# Binder positions that matter on a CRM domain: a computed nanobody series

The surface covered here is a mixed one. Helices of the target present a row of histidines and arginines broken by small and greasy side chains, while nearby loops add lysines and exposed phenylalanines. A binder therefore meets positive charge, aromatic rings and hydrophobic patches side by side.

The target is a CRM domain-containing protein from Myxococcia, and the binder is a nanobody of 122 residues. Both chains are numbered sequentially as shown, so the nanobody numbers do not follow an antibody scheme.

Target sequence: MPLTGKQRRHLRALGHHLEPVVIVGQSGVTEGVIAAVEQALQDHELIKVKINEGPETRQEASARIAEGTGAEQAQLLGRTALYFKKRKEKSKFEKF

Starting nanobody: QVQLQESGGGLVQAGGSLRLSCAVSGSSISGAVMGWYRQAPGKQREFVASISDLGITLYRDSVKGRFTISRDNAKNTVYLQMNSLKPEDTAVYYCNALIYLSDDSDDYEEYWGQGTQVTVSS

Predicted structure:
Amino acid sequence: MPLTGKQRRHLRALGHHLEPVVIVGQSGVTEGVIAAVEQALQDHELIKVKINEGPETRQEASARIAEGTGAEQAQLLGRTALYFKKRKEKSKFEKF
Amino acid sequence: QVQLQESGGGLVQAGGSLRLSCAVSGSSISGAVMGWYRQAPGKQREFVASISDLGITLYRDSVKGRFTISRDNAKNTVYLQMNSLKPEDTAVYYCNALIYLSDDSDDYEEYWGQGTQVTVSS
Repeated sequence: MPLTGKQRRHLRALGHHLEPVVIVGQSGVTEGVIAAVEQALQDHELIKVKINEGPETRQEASARIAEGTGAEQAQLLGRTALYFKKRKEKSKFEKF
Repeated sequence: QVQLQESGGGLVQAGGSLRLSCAVSGSSISGAVMGWYRQAPGKQREFVASISDLGITLYRDSVKGRFTISRDNAKNTVYLQMNSLKPEDTAVYYCNALIYLSDDSDDYEEYWGQGTQVTVSS
């Protein structure tokens, strides 16, 4: 099921001060970026990605990352996107 | 008026432990996202740990496994248990609260404490 509004609210608050762990550079959303985001989601379940530059708009880049990783985007604020993907095992978000 | 008061800092030898407390007055924390941040001289403030009102915890990678954030809503207090302390953990530690404007609002007010010094000697 998609995240509820209350769940999204909690994720945004939890992510408020998180530092980006993946940066999209001048080449845009490459296969390498997708792989890095997938690994970071497996490691942390909730991450920020910084969309500094690239040929895509921030909306296009953020959507491509969500599609490529299967993550839900909980927030897009300026050039920073917050992504969530619950692990199937040992999730910190089992109460969700 | 919401106030956050940190305590429990001090001087400790490397490898030692400290437990920080953050007592909150003026609002209940039972809906809030609570956190700990730190700032060493000449550096930017950095995230250490947070805990949601559902008990979901997040940690900075460098403290994971050594630090534990917890909350006691009945005492309106948040804790940071710091074990296996290193000189690199030396900083002023700040308590942070994100308190929602209402139960159904996406908006929150952010509050900070005045900080407590943690010094880890080698």

Every structure here was modelled, and every change in binding reflects how a structure prediction model scored that variant's interface; nothing was measured.

In the starting model, the first two binder loops, CDR1 and CDR2, lay over target Leu14, Leu18, Phe93 and Phe96. CDR3 ran along target Arg9, Arg12, Ala13 and His16. Each variant was built on the incumbent, the best design so far, and replaced it only if predicted to bind better.

## 1. p.Asp53Asn and p.Tyr100Val

Asp53, in CDR2, made only slight contact with target His10. Tyr100, in CDR3, lay against target Arg9 and hydrogen-bonded to its backbone. This variant replaced the acid with its neutral amide and the tyrosine with a small aliphatic residue.

Binding of the nanobody after the two swaps was predicted to be worse than that of the incumbent, which was kept. Neither new side chain was placed with confidence, so no new contacts can be read from the model. Valine probably offered Arg9 less surface than the aromatic ring had, but the swaps were made together and the blame cannot be divided.

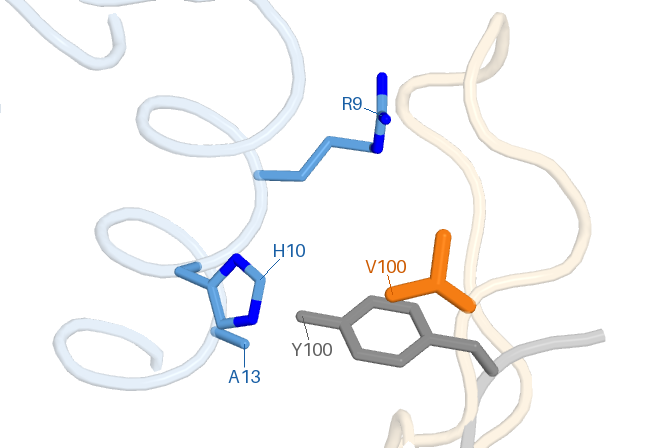
Close-up of p.Tyr100Val, with the old side chain in gray, the new one in orange and target residues Arg9, His10 and Ala13 in blue. Each close-up shows one of several predicted models, with close polar atoms joined by dashes; a bond that most other predictions lack is treated as absent in the text.

## 2. p.Asp106Tyr

Asp106, in CDR3, formed a salt bridge with target Arg12. The swap gave up its negative charge for a large, polar aromatic side chain.

The grip of the p.Asp106Tyr variant on the target was predicted neither to tighten nor to loosen appreciably, and the incumbent stayed. Tyr106 hydrogen-bonded to the backbone of target Gly5 and packed against both Gly5 and Arg12. These new contacts may have roughly repaid the loss of the charge pair.

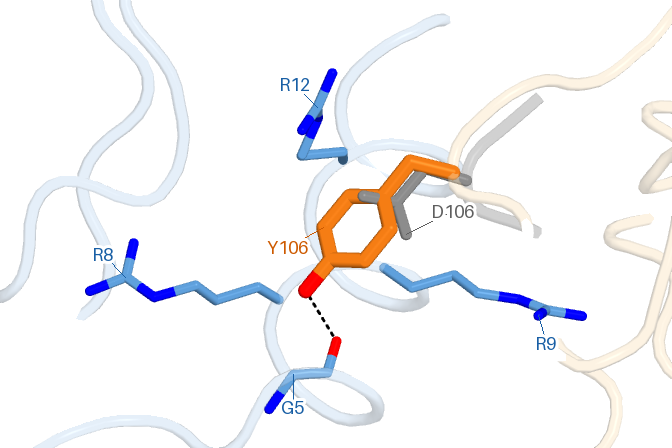
Close-up of p.Asp106Tyr beside target residues Gly5, Arg8, Arg9 and Arg12.

## 3. p.Leu58Phe and p.Tyr100Phe

Leu58, in CDR2, packed on target Leu14 and Leu18. Tyr100 was still the residue described in the first variant, resting on target Arg9 with a hydrogen bond to its backbone. One swap enlarged a greasy side chain; the other removed only a hydroxyl and kept the ring.

For this target, the pair was predicted to be strongly favorable, far better than the incumbent, and it was carried forward. Phe58 kept both leucines and added target Leu46 and Phe93. Phe100 lost the hydrogen bond but packed on Arg9 and Ala13. Elsewhere, binder Tyr37 gained a hydrogen bond to target His17, while Leu54 and Glu110 each lost one to the target. The larger hydrophobic contact is a likely source of the gain, though the pair does not show how much each swap contributed.

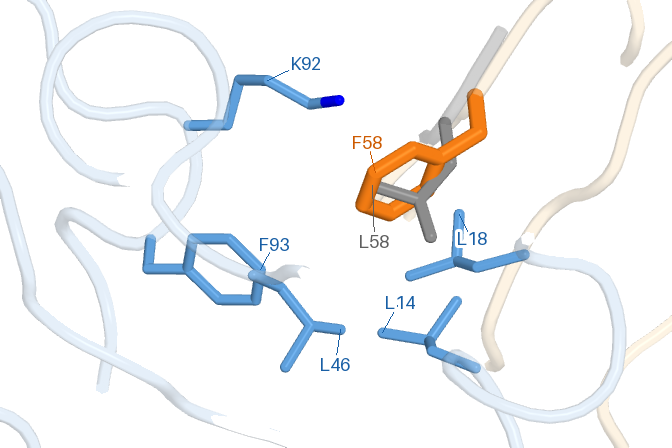
Close-up of p.Leu58Phe beside target residues Leu14, Leu18, Leu46, Lys92 and Phe93.

## 4. p.Ser52Gly

In the new incumbent, Ser52 of CDR2 hydrogen-bonded to target His10 and packed on His10 and Leu14. The swap to glycine removed the side chain altogether.

Binding of the nanobody after p.Ser52Gly was predicted to be better than that of the incumbent, and the glycine was carried forward. Gly52 itself kept only marginal contact with His10 and Leu14. Around it, binder Val33 now packed on target Leu14 and the backbone of Asp53 hydrogen-bonded to His10, although Leu54 no longer packed on that histidine. The smaller residue may have let its neighbors settle closer to the helix.

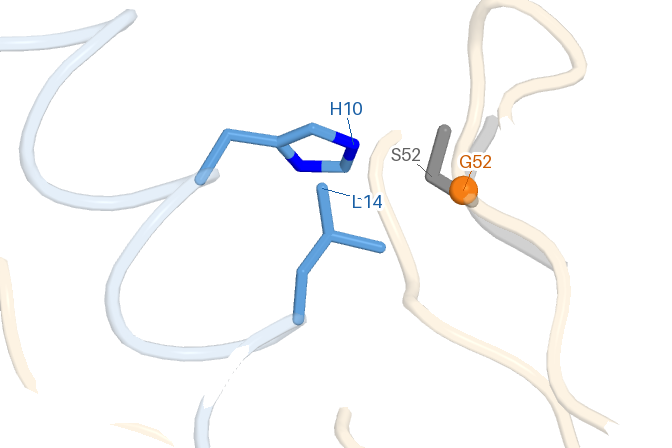
Close-up of p.Ser52Gly beside target residues His10 and Leu14.

## 5. p.Leu98Phe

Leu98, in CDR3, packed on target Ala13, His16 and His17. The swap put a bulkier aromatic ring in the same place.

The grip of the p.Leu98Phe variant on the target was predicted to loosen greatly, so the incumbent stayed. Phe98 still packed on Ala13 and His16 but lost His17. Binder Ile56 came away from target Leu14, Tyr108 stopped packing on His16, and Asn96 lost its hydrogen bond to His17; a new contact between Val33 and His10 was the only gain. The ring was probably too large for this spot and disturbed the residues around it.

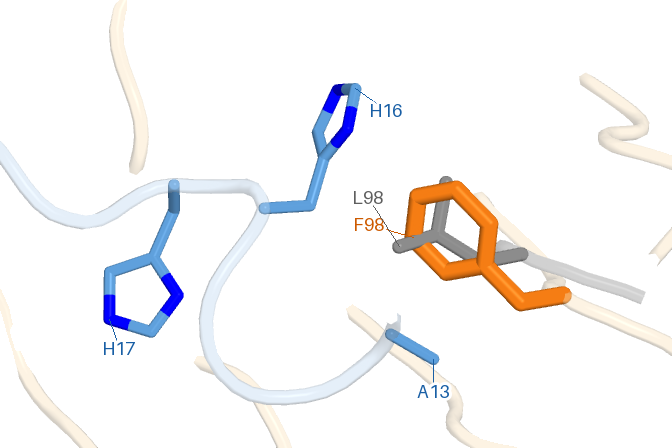
Close-up of p.Leu98Phe beside target residues Ala13, His16 and His17.

## 6. p.Asp53Glu and p.Ile56Ala

Asp53 now hydrogen-bonded to target His10 through its backbone. Ile56, also in CDR2, packed on target Leu14, Phe93 and Phe96. The variant lengthened the acid by one carbon and cut the isoleucine back to a methyl group.

For the target, this combination was predicted to be highly unfavorable, and it was not adopted. Glu53 kept the backbone hydrogen bond. Ala56 touched Lys92 and Phe93 but lost Leu14 and Phe96, and binder Tyr37 and Asn96 both lost hydrogen bonds to target His17. The shrunken hydrophobic contact at 56 is the more visible loss, though the lengthened acid may also have contributed.

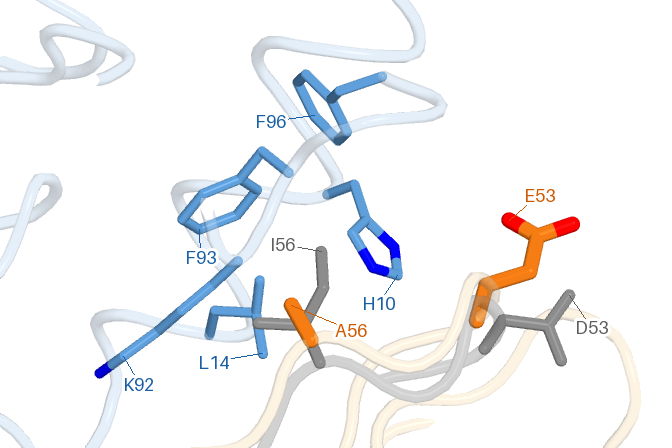
Close-up of p.Ile56Ala and p.Asp53Glu beside target residues His10, Leu14, Lys92, Phe93 and Phe96.

## 7. p.Asp53Gln and p.Tyr108Phe

Asp53 still offered its backbone to target His10. Tyr108, in CDR3, packed on target Ala13 and His16 and hydrogen-bonded to His16. The first swap brought in a longer, neutral side chain; the second removed the tyrosine's hydroxyl.

Binding of the nanobody after these swaps was predicted to be far worse than that of the incumbent, which was retained. Gln53 both hydrogen-bonded to His10 and packed on it. Phe108 kept its packing but not its hydrogen bond, and Asn96 and Leu98 lost contacts with target His17. Losing the polar contact with His16 may have hurt, but the paired swap at 53 prevents a firm assignment.

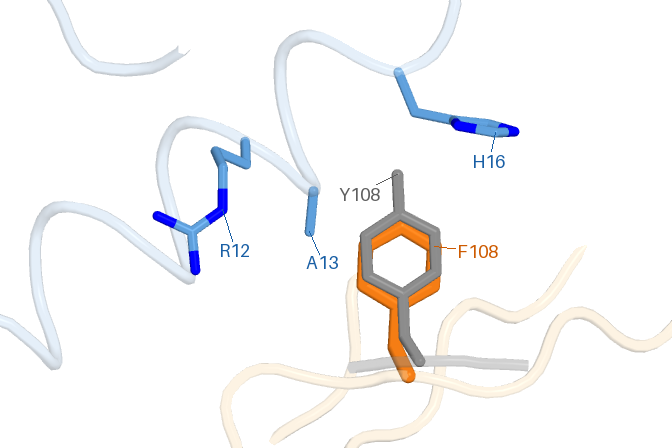
Close-up of p.Tyr108Phe beside target residues Arg12, Ala13 and His16.

## 8. p.Asn96Phe and p.Asp106Asn

Asn96, in CDR3, hydrogen-bonded to target His17, and Asp106 held its salt bridge with target Arg12. One swap traded a polar side chain for an aromatic one; the other neutralized the acid.

The grip of this double variant on the target was predicted to loosen, and the incumbent stayed. Phe96 packed on His17, while Asn106 turned to target Gln75, packing on it and hydrogen-bonding to it. Three other binder residues, Asp53, Ile56 and Leu98, each lost a target contact. Asparagine cannot form the salt bridge with Arg12, a plausible cost, but Phe96 may share the blame.

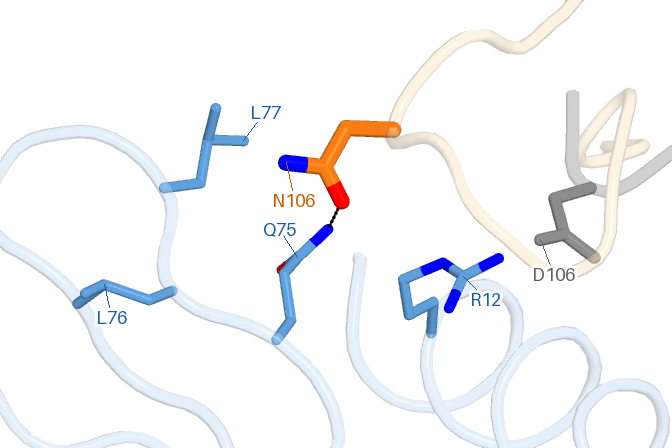
Close-up of p.Asp106Asn beside target residues Arg12, Gln75, Leu76 and Leu77, with the old binder laid onto the new pose.

## 9. p.Ser50Arg and p.Ser105Asn

Ser50, in CDR2, only grazed target His17. Ser105, in CDR3, hydrogen-bonded to target Arg9 through its backbone. The variant introduced a long, positively charged side chain at 50 and a larger polar one at 105.

For this target, the pair was predicted to be strongly unfavorable, and the incumbent was kept. Neither new residue was placed with confidence, so the model shows no reliable replacement contacts. Added bulk and positive charge facing a largely basic surface may explain the loss, but the two swaps cannot be separated.

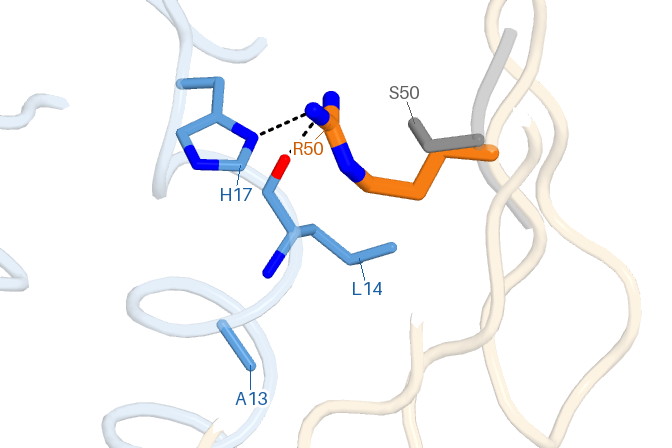
Close-up of p.Ser50Arg beside target residues Ala13, Leu14 and His17.

## 10. p.Leu54Phe and p.Gly55Asp

Leu54, in CDR2, packed on target Phe96. Its neighbor Gly55 had no steady contact with the target. The swaps placed an aromatic ring at 54 and a negative charge at 55.

Binding of the nanobody after both swaps was predicted to be better than that of the incumbent, and both were carried forward. Phe54 packed on target Lys95 as well as Phe96, while Asp55 still made no steady contact. Binder Asp53 now packed on His10, although Ile56 lost Leu14 and Asn96 lost its hydrogen bond to His17. The broader aromatic contact is a reasonable explanation, but a contribution from the new charge cannot be excluded.

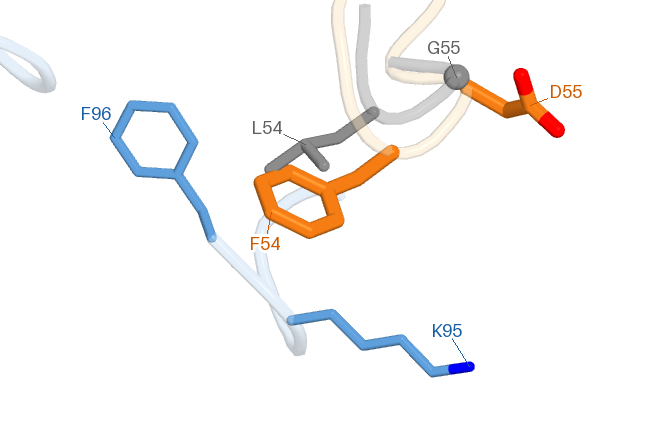
Close-up of p.Leu54Phe and p.Gly55Asp beside target residues Lys95 and Phe96.

## 11. p.Leu98Gly

Leu98 again packed on target Ala13, His16 and His17. This swap removed its side chain rather than enlarging it.

The grip of the p.Leu98Gly variant on the target was predicted to loosen, so the incumbent stayed. Gly98 had only marginal contact with Ala13, and the backbones of Ser102, Asp103 and Ser105 all lost their hydrogen bonds to target Arg9. New contacts from Gly31, Ile56 and Phe100 did not make up the difference. The missing hydrophobic side chain probably left this part of CDR3 poorly anchored.

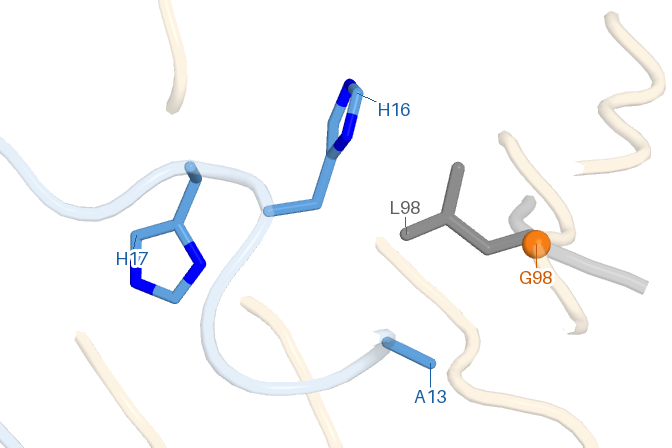
Close-up of p.Leu98Gly beside target residues Ala13, His16 and His17.

## 12. p.Gly52Glu and p.Phe54Leu

Gly52 sat close to target His10 and Leu14 with little contact, and Phe54 packed on target Lys95 and Phe96. The variant put a large acid at 52 and restored the earlier leucine at 54.

For the target, the combination was predicted to be highly unfavorable, and it was set aside. Neither side chain was placed with confidence. Glutamate may have been too bulky where glycine had fitted, but the loss of the ring at 54 could also matter.

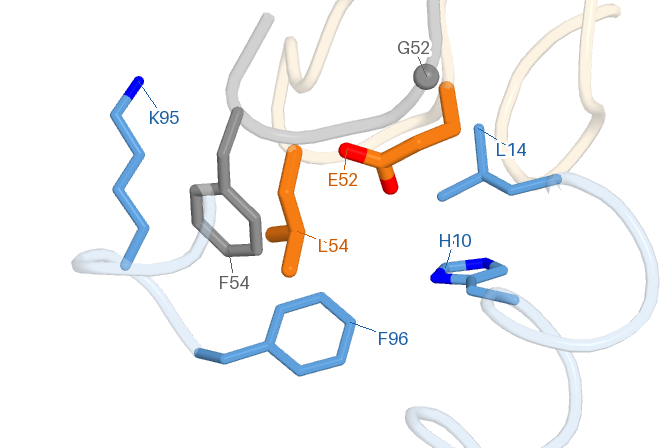
Close-up of p.Phe54Leu and p.Gly52Glu beside target residues His10, Leu14, Lys95 and Phe96.

## 13. p.Asp104Ser

Asp104, in CDR3, made only light contact with target Arg9. The swap exchanged its charge for a small hydroxyl.

Binding of the nanobody after p.Asp104Ser was predicted to be about on par with that of the incumbent, which stayed in place. Ser104 touched Arg9 just as lightly. With so little contact at the start, there was probably little to lose.

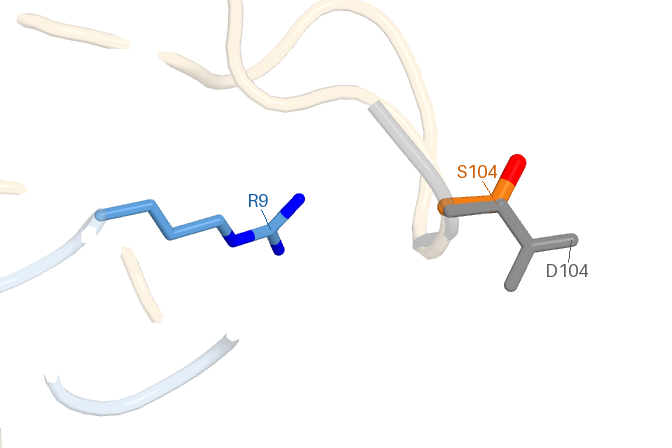
Close-up of p.Asp104Ser beside target residue Arg9.

## 14. p.Ile56Leu and p.Asn96Ser

Ile56 packed on target Phe93 and Phe96, and Asn96 was now only lightly in touch with target His17. The first swap kept the size and greasiness but changed the branching; the second shortened a polar side chain.

The grip of this variant on the target was predicted to loosen, and the incumbent was kept. Leu56 held both phenylalanines and added Lys92, while Ser96 had no steady contact. Phe58 lost target Leu18 and Leu98 lost His17. Those indirect losses may matter, but the contacts do not clearly explain the result.

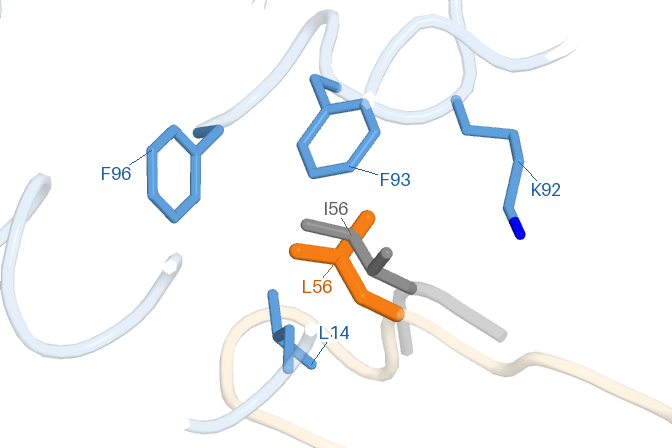
Close-up of p.Ile56Leu beside target residues Leu14, Lys92, Phe93 and Phe96.

## 15. p.Phe58Glu

Phe58 packed on target Leu14, Leu18, Leu46 and Lys92. The swap replaced its ring with a negatively charged side chain.

For this target, p.Phe58Glu was predicted to be unfavorable, and the incumbent stayed. Glu58 formed a salt bridge with Lys92 and packed on His17, but it left all three leucines. Binder Tyr37 and Leu98 also lost their contacts with His17. One charge pair probably could not repay the loss of so much hydrophobic contact.

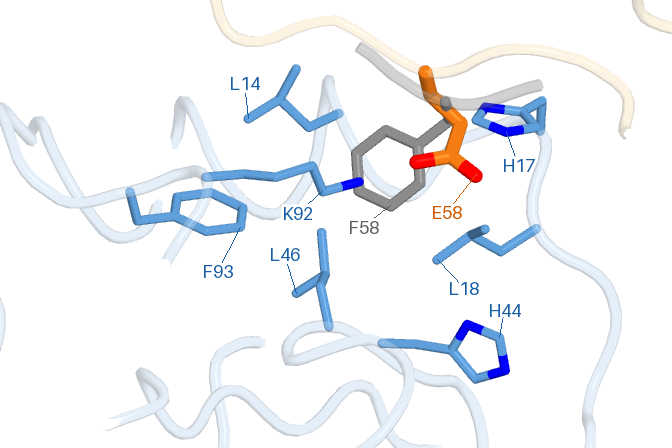
Close-up of p.Phe58Glu beside target residues Leu14, His17, Leu18, His44, Leu46, Lys92 and Phe93.

## 16. p.Tyr108Gly

Tyr108 packed on target Ala13 and His16 and hydrogen-bonded to His16. Glycine removed the entire side chain.

Binding of the nanobody after p.Tyr108Gly was predicted to be worse than that of the incumbent, which was kept. Gly108 had no steady contact with the target. Ile56 and Phe58 gained some contacts, but Tyr37 and Leu98 lost theirs with His17. Losing both the ring and its polar contact is the likely reason.

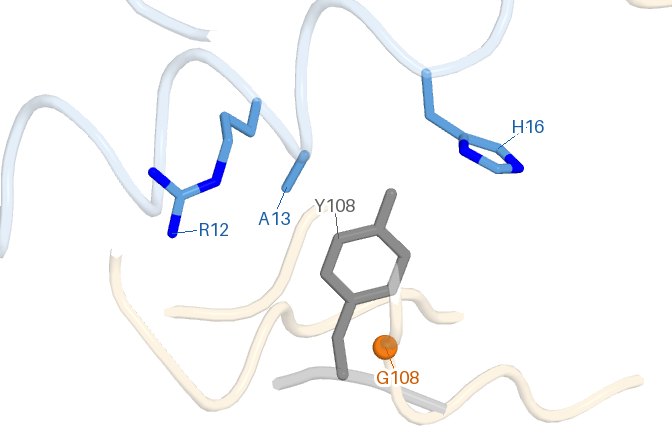
Close-up of p.Tyr108Gly beside target residues Arg12, Ala13 and His16.

## The final design and what this target wants

The last incumbent, and the best design overall, carried p.Ser52Gly, p.Leu54Phe, p.Gly55Asp, p.Leu58Phe and p.Tyr100Phe. Its binding was predicted to be far better than that of the starting nanobody.

Final nanobody: QVQLQESGGGLVQAGGSLRLSCAVSGSSISGAVMGWYRQAPGKQREFVASIGDFDITFYRDSVKGRFTISRDNAKNTVYLQMNSLKPEDTAVYYCNALIFLSDDSDDYEEYWGQGTQVTVSS

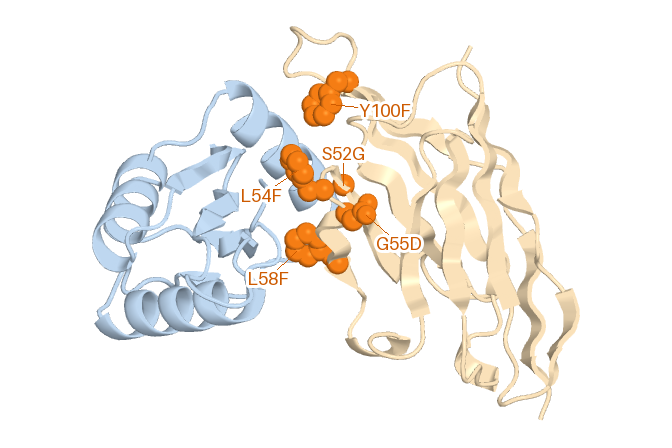
The whole final complex, with the target in pale blue, the binder in pale orange and the side chains that differ from the start as orange spheres.

The predictions favor a binder that covers the target's greasy patches with well-sized hydrophobic side chains and meets its basic helix with polar and acidic ones. Position 58 wants a large aromatic residue against target Leu14, Leu18 and Leu46; a charge there was predicted to cost binding, even with a salt bridge to Lys92. An aromatic residue at 54 suits Lys95 and Phe96, though its benefit was never separated from that of Asp55. Isoleucine remains the best choice seen at 56, with the caution that both alternatives came with a second swap.

Position 98 wants leucine: phenylalanine and glycine each did worse alone. Position 52 favors glycine over serine, and a bulky acid there looks risky. Tyrosine at 108 supplies both packing and a hydrogen bond to His16. At 100, phenylalanine belonged to a successful pair and valine to a poor one, which hints that the ring matters more than the hydroxyl.

Asp106 pairs well with Arg12, although tyrosine was predicted to serve about equally. Position 104 tolerated serine. Replacements at 53, 96, 50 and 105 appeared only in variants predicted to do worse, always with a partner, so leaving those residues alone is prudent rather than proven.